# Minibinder variants against ribonuclease VapC

Target, ribonuclease VapC from the Terrabacteria group: MSKVLVDTSVVNRFSNDLVGIELEDAIEAGDVAVCAPVIYEVCVSARSAEHLAHLRRRFGALPQVRIHQATFDRALEVQEVLADRGQHRAVSLADLLIAAAAEAAGVPVVHYDADFDLIASVTGQDTAWVVPRGLID

Starting binder: PASIAAFLLYIFYKDGDDEEEVEEFIDFYFGDEEFRKFLKRFVKKHPNSKLSKVVKKVLEKNQ

Computed backbone of the complex, before any changes:
Amino acid sequence: MSKVLVDTSVVNRFSNDLVGIELEDAIEAGDVAVCAPVIYEVCVSARSAEHLAHLRRRFGALPQVRIHQATFDRALEVQEVLADRGQHRAVSLADLLIAAAAEAAGVPVVHYDADFDLIASVTGQDTAWVVPRGLID
Amino acid sequence: PASIAAFLLYIFYKDGDDEEEVEEFIDFYFGDEEFRKFLKRFVKKHPNSKLSKVVKKVLEKNQ
């Protein structure tokens, strides 16, 4: 099985049974990775320093896709292309970094966020809706 | 909250943590109503999994 990078939009919907079903085999195989922007976004929800430390420990133990200066450089390139289309405000820095990290690692982004369709229209990288769009709204 | 806990439950259990650690994790989030609903659905959907056995134990302990 190939490793995948999960976006925060999937983590935030994991209590939906359909999401858990789609990813449980990959989780069992150790093929679900995260990256620093995902960990940051998850940790924003922490209710205390203790809760944040718990989240950091658990998410930090998952397979990691690394962020480098080159990841930021690629995110800026994609932002420039989106700006030529008037679309740069539609995507967050976190989405651009997550996509750039996955692109460099050669792994798909698994998500529930249409912004990854927009980014993939620029980069041509593999992105996948964890379940069909609209199914778990 | 409940979704993050659900995600971590799958990861935590699949990474081979012991039963006591999994129970403590579930207890930490057990006050969240949506997480409790998730646990009940999970047990019904995966009645014979190792994780469901731990979840059932916690659900029974808190009735």

All structures and binding outcomes here were predicted from modelled interfaces, and none was measured.

## 1. F7Y

Binder F7, in helix 1, lay against target V11, F14, V32, F59 and L62. Predicted affinity with F7Y declined from the starting design, which was retained. No reliable pose emerged, but burying a hydroxyl in such a nonpolar pocket was probably costly.

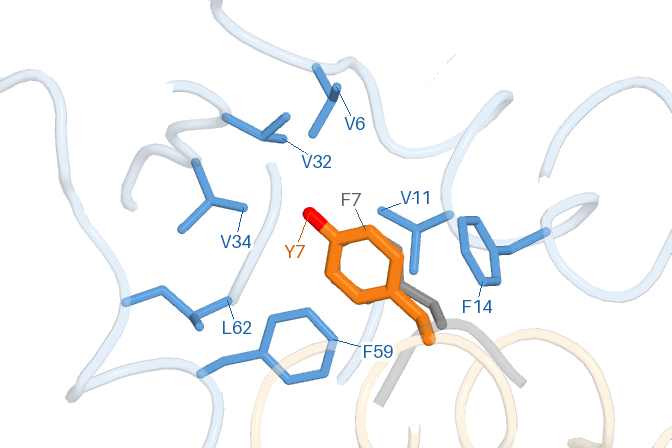
F7Y among target V11, F14, F59 and L62, with the old side chain gray, the new one orange and target residues blue. In every panel, a dashed line is a polar contact in that particular model; a bond that most other predictions lack is treated as absent in the text.

## 2. S3I, F25Y, R41Q

Binder S3 hydrogen-bonded to target N12 and S15, F25 touched target H54, and R41 formed a salt bridge with target D17. In this binder, S3I, F25Y and R41Q sharply reduced predicted binding and were dropped. The variant could not be placed with confidence. Crowding at position 3 or the lost charge may have contributed.

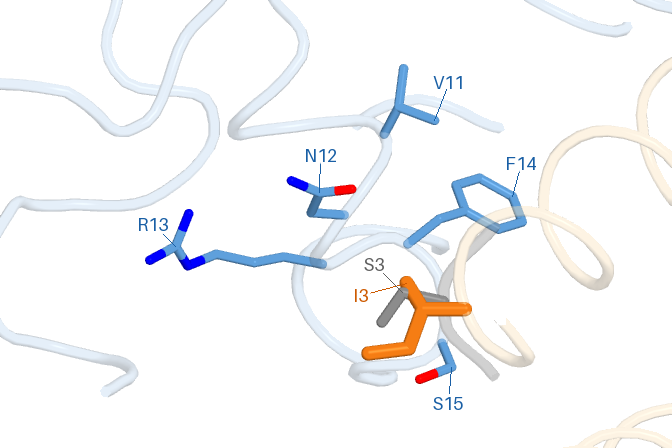
S3I beside target N12, R13, F14 and S15.

## 3. S3G, F25M

Binder S3 sat against the target's N12–S15 stretch, and F25, in helix 2, against target H54. Versus the starting design, S3G with F25M was predicted to bind better and became the best design so far. Both new residues only grazed those partners, while binder E21 gained a salt bridge to target R57. Less bulk may have let the helices settle, though neither mutation was tested alone.

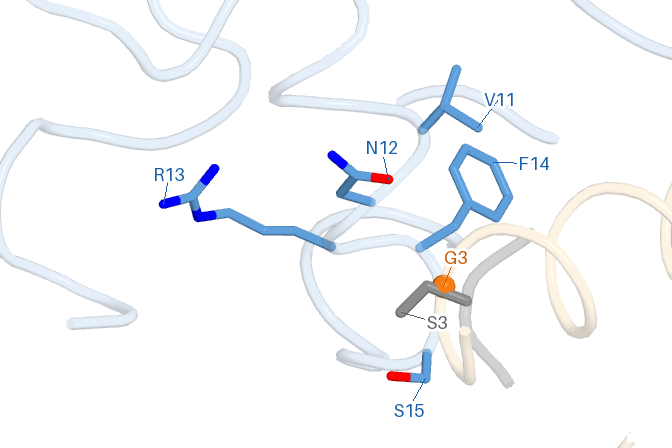
S3G beside target V11 through S15.

## 4. A2E, F12H

Binder A2 brushed target S15, and loop residue F12 rested on target R58. Predicted affinity with A2E and F12H declined from the best design so far, so neither was kept. E2 remained peripheral, H12 added a hydrogen bond to target R58, and binder F7 lost target L62. The contacts did not clearly explain the decline.

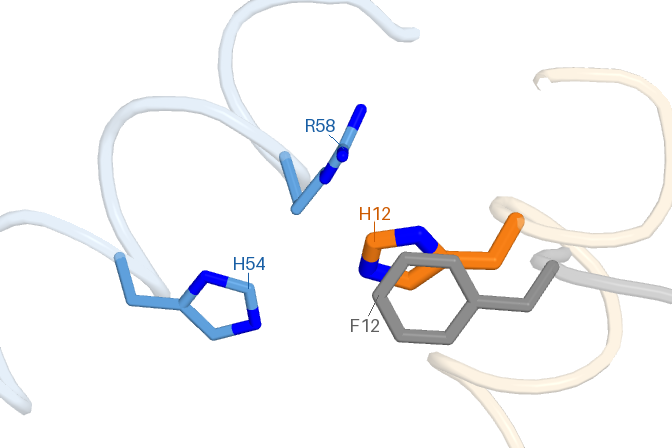
F12H near target H54 and R58.

## 5. G3N, I4V, F38T

Binder G3 skimmed target V11–S15, I4 contacted target V42 and F59, and F38 met target S15. Together, G3N, I4V and F38T greatly reduced predicted binding and were discarded. There was no trustworthy pose. As in variant 2, position 3 may have lacked room for a larger residue.

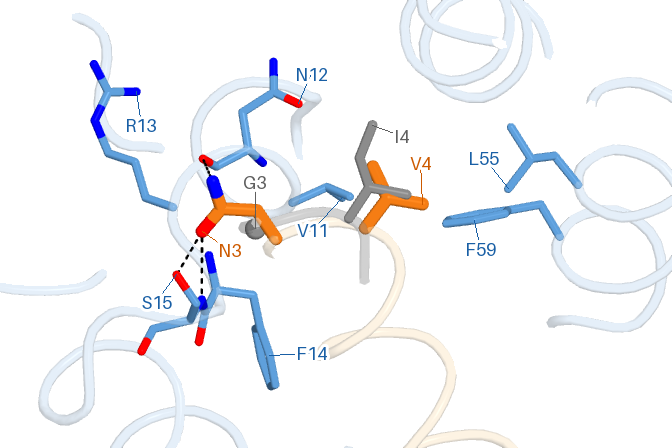
G3N and I4V near target V11–S15 and F59.

## 6. F28E

Binder F28, in helix 2, leaned on target R47 and H51. Versus the best design so far, F28E was predicted to bind better and was carried forward. The glutamate formed a salt bridge with target R47, and binder Y10 gained a hydrogen bond to target E24. Charge pairing probably suited the arginine better than an aromatic ring did.

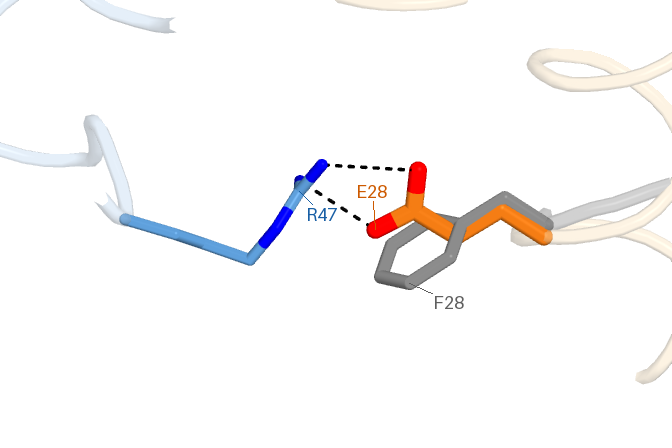
F28E beside target R47, with the old binder laid onto the new pose.

## 7. P1M, F38W

Binder P1 touched target S45, and F38, in helix 3, lay on target F14 and S15. Modelled affinity with P1M and F38W fell below the best design so far, and both were set aside. M1 reached target H51, W38 kept only target S15, and binder Y10 lost its hydrogen bond to target E24. The larger ring may have fitted poorly, although its effect was not isolated.

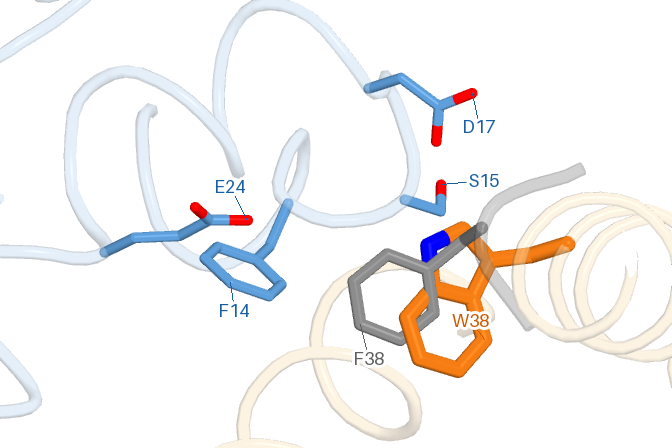
F38W near target F14, S15, D17 and E24.

## 8. F12Y, R41K

Binder F12 contacted target H54 and R58, while R41, in helix 3, made salt bridges with target D17 and E24. In this binder, F12Y with R41K reduced predicted binding and was not kept. Y12 hydrogen-bonded to target H54, but K41 made neither bridge. Lysine, shorter and without a guanidinium group, perhaps could not span the two acids.

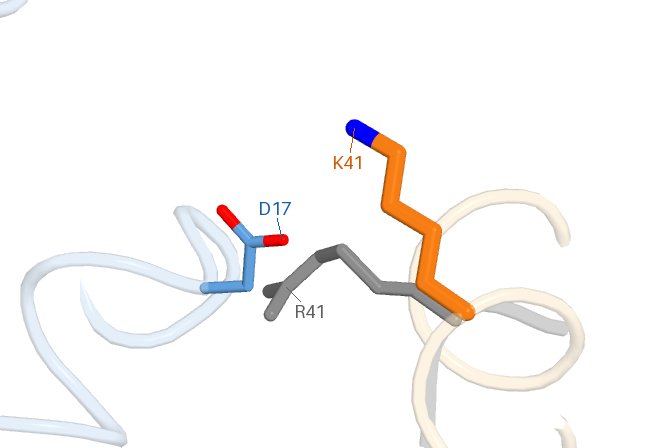
R41K near target D17, with the old binder laid onto the new pose.

## 9. I4S, Y13Q

Binder I4, in helix 1, nestled against target V42 and F59, and loop residue Y13 touched target E28. Versus the best design so far, I4S with Y13Q was predicted to bind worse and was dropped. S4 only grazed target V11 and V42, and Q13 had no lasting contact. Either loss of packing could have mattered.

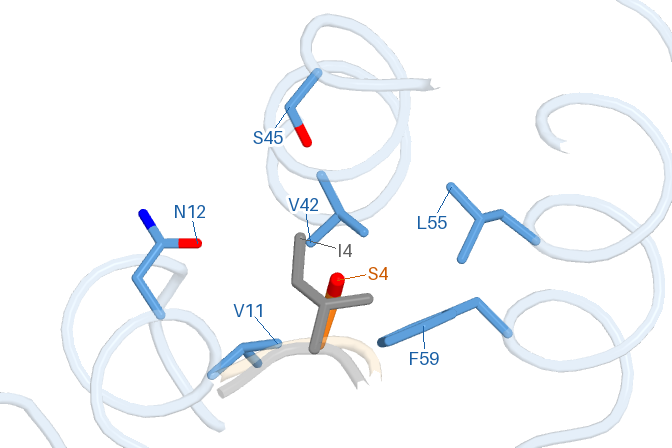
I4S near target V11, V42 and F59.

## 10. P1M, I11S, Y13P

Binder P1 met target S45, I11 in helix 1 lay against target R58, F59 and L62, and Y13 touched target E28. Predicted affinity with P1M, I11S and Y13P improved over the best design so far, and all three were kept. M1 added target H51, S11 hydrogen-bonded to target R58, and P13 made no persistent contact. Binder F7 gained target V32 and L62, suggesting that it sat better in its pocket, though no single mutation could be credited.

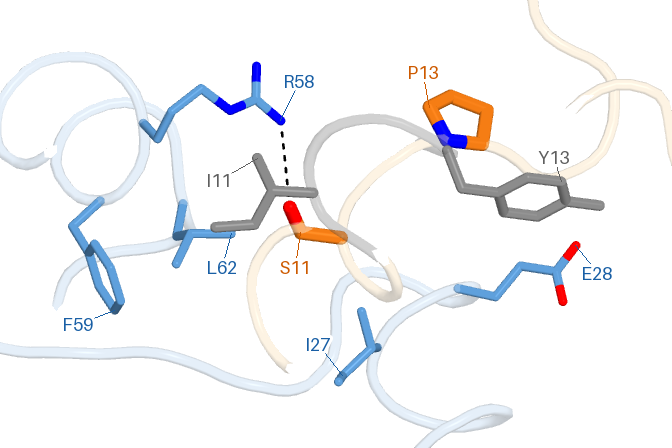
I11S and Y13P near target E28, R58, F59 and L62.

## 11. I4S, K45N

Binder I4 contacted target V42 and F59, while K45, in helix 3, touched target I21 and paired with target D17. In this binder, I4S with K45N did not appreciably alter predicted binding and was not adopted. S4 still touched target F59, and N45 hydrogen-bonded to target D17. These substitute contacts may have been enough.

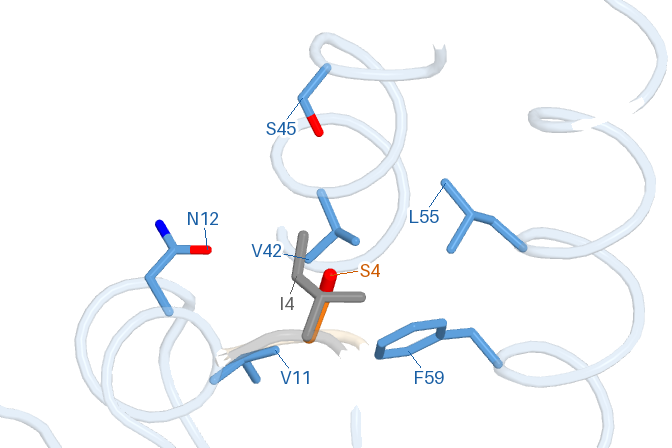
I4S near target V42, L55 and F59.

## 12. E28L, K45R

Binder E28 and K45 formed salt bridges with target R47 and D17, respectively. Versus the best design so far, E28L with K45R was predicted to bind better and was carried forward. Both bridges disappeared, leaving L28 against target H54 and R45 against target I21. Nonpolar packing may have compensated, but the contacts did not fully explain the gain.

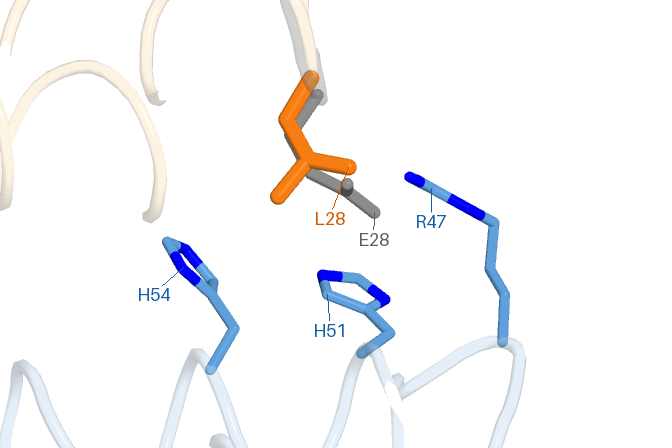
E28L near target R47, H51 and H54.

## 13. I4V

Binder I4 still lay on target V42 and F59. Predicted affinity with I4V showed no real departure from the best design so far, so isoleucine stayed. V4 held both contacts, suggesting that this hydrophobic patch did not need the extra carbon.

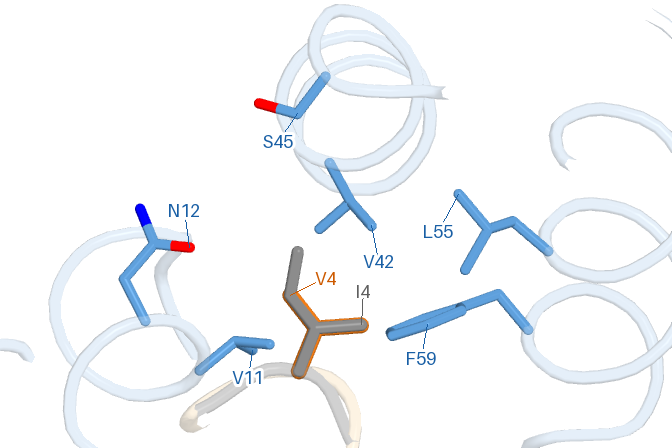
I4V near target V42 and F59.

## 14. F12E, E34Q

Binder F12 rested on target R58, and E34, in helix 3, hydrogen-bonded to target S15. Together, F12E and E34Q reduced predicted binding and were discarded. E12 formed a salt bridge with target R58, but binder S11 and E21 lost their bonds to that arginine, and Q34 scarcely reached target S15. The new acid may simply have displaced existing partners.

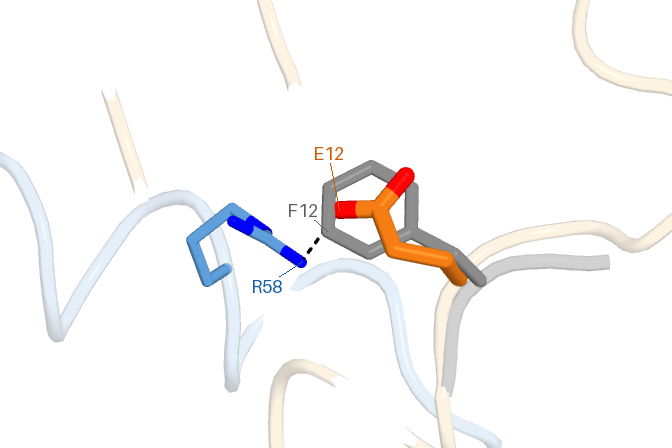
F12E beside target R58.

## 15. Y29V, R45K

Binder Y29, in helix 2, hydrogen-bonded to target H51 and H54, and R45 touched target I21. Versus the best design so far, Y29V with R45K was predicted to bind worse and was dropped. Both new residues made only glancing contacts, and binder H46 lost its hydrogen bond to target E24. Valine probably lacked the reach and polarity for the histidines.

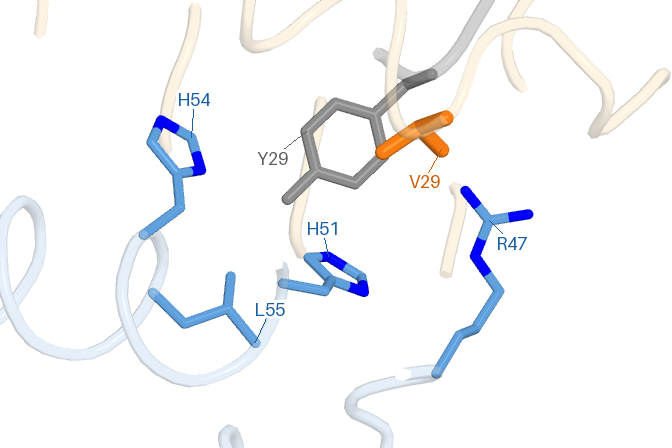
Y29V near target R47, H51 and H54.

## 16. A5H, L28E, Y29F

Binder A5 had no stable contact, L28 touched target H54, and Y29 engaged target H51 and H54. Computed affinity with A5H, L28E and Y29F declined from the best design so far, and none was kept. H5 hydrogen-bonded to target H51, and binder E28 bonded to target H54 and R58. However, F29 lost tyrosine's hydrogen bonds, and binder S11 and F12 lost target R58, which may have outweighed the gains.

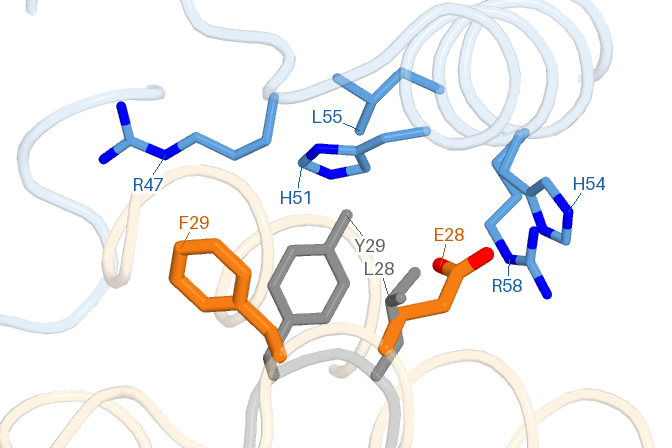
Y29F and L28E near target H51, H54 and R58.

## 17. K40R

Binder K40, in helix 3, had no lasting contact with the target. In this binder, K40R left predicted binding about the same and was not adopted. R40 found no partner either, the likely reason this charge-preserving swap mattered little.

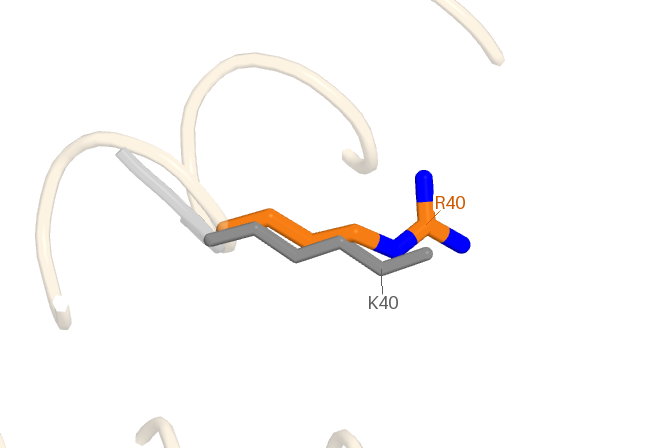
K40R, with no target residue close enough to be drawn.

## The best design

Variant 12 was the best overall and was predicted to bind far better than the start, with a confidently modelled interface. It carried P1M, S3G, I11S, Y13P, F25M, F28L and K45R.

Final binder: MAGIAAFLLYSFPKDGDDEEEVEEMIDLYFGDEEFRKFLKRFVKRHPNSKLSKVVKKVLEKNQ

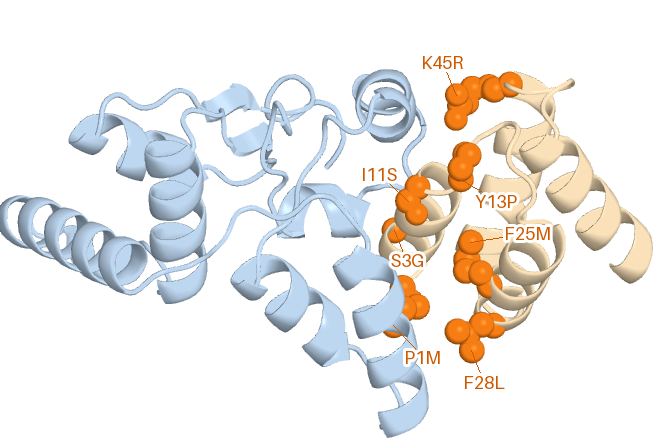
The final complex, with the target pale blue, the binder pale orange and side chains that differ from the start as orange spheres.

## What this target wants

The predictions favored a nonpolar face on binder helix 1, with F7 in the pocket of target V11, F14, F59 and L62, flanked by I4, L8 and Y10. Valine served about equally at position 4. They also favored glycine at binder position 3, S11 and F12 against target R58, Y29 bonding to target H51 and H54, and R41 paired with target D17. Binder position 28 did well with glutamate near target R47 or, alongside K45R, leucine on target H54.

The predictions disfavored a hydroxyl on binder F7. Variants with larger residues at position 3, or with F12, Y29, F38 or R41 replaced, also fared worse, although those mutations always came with others.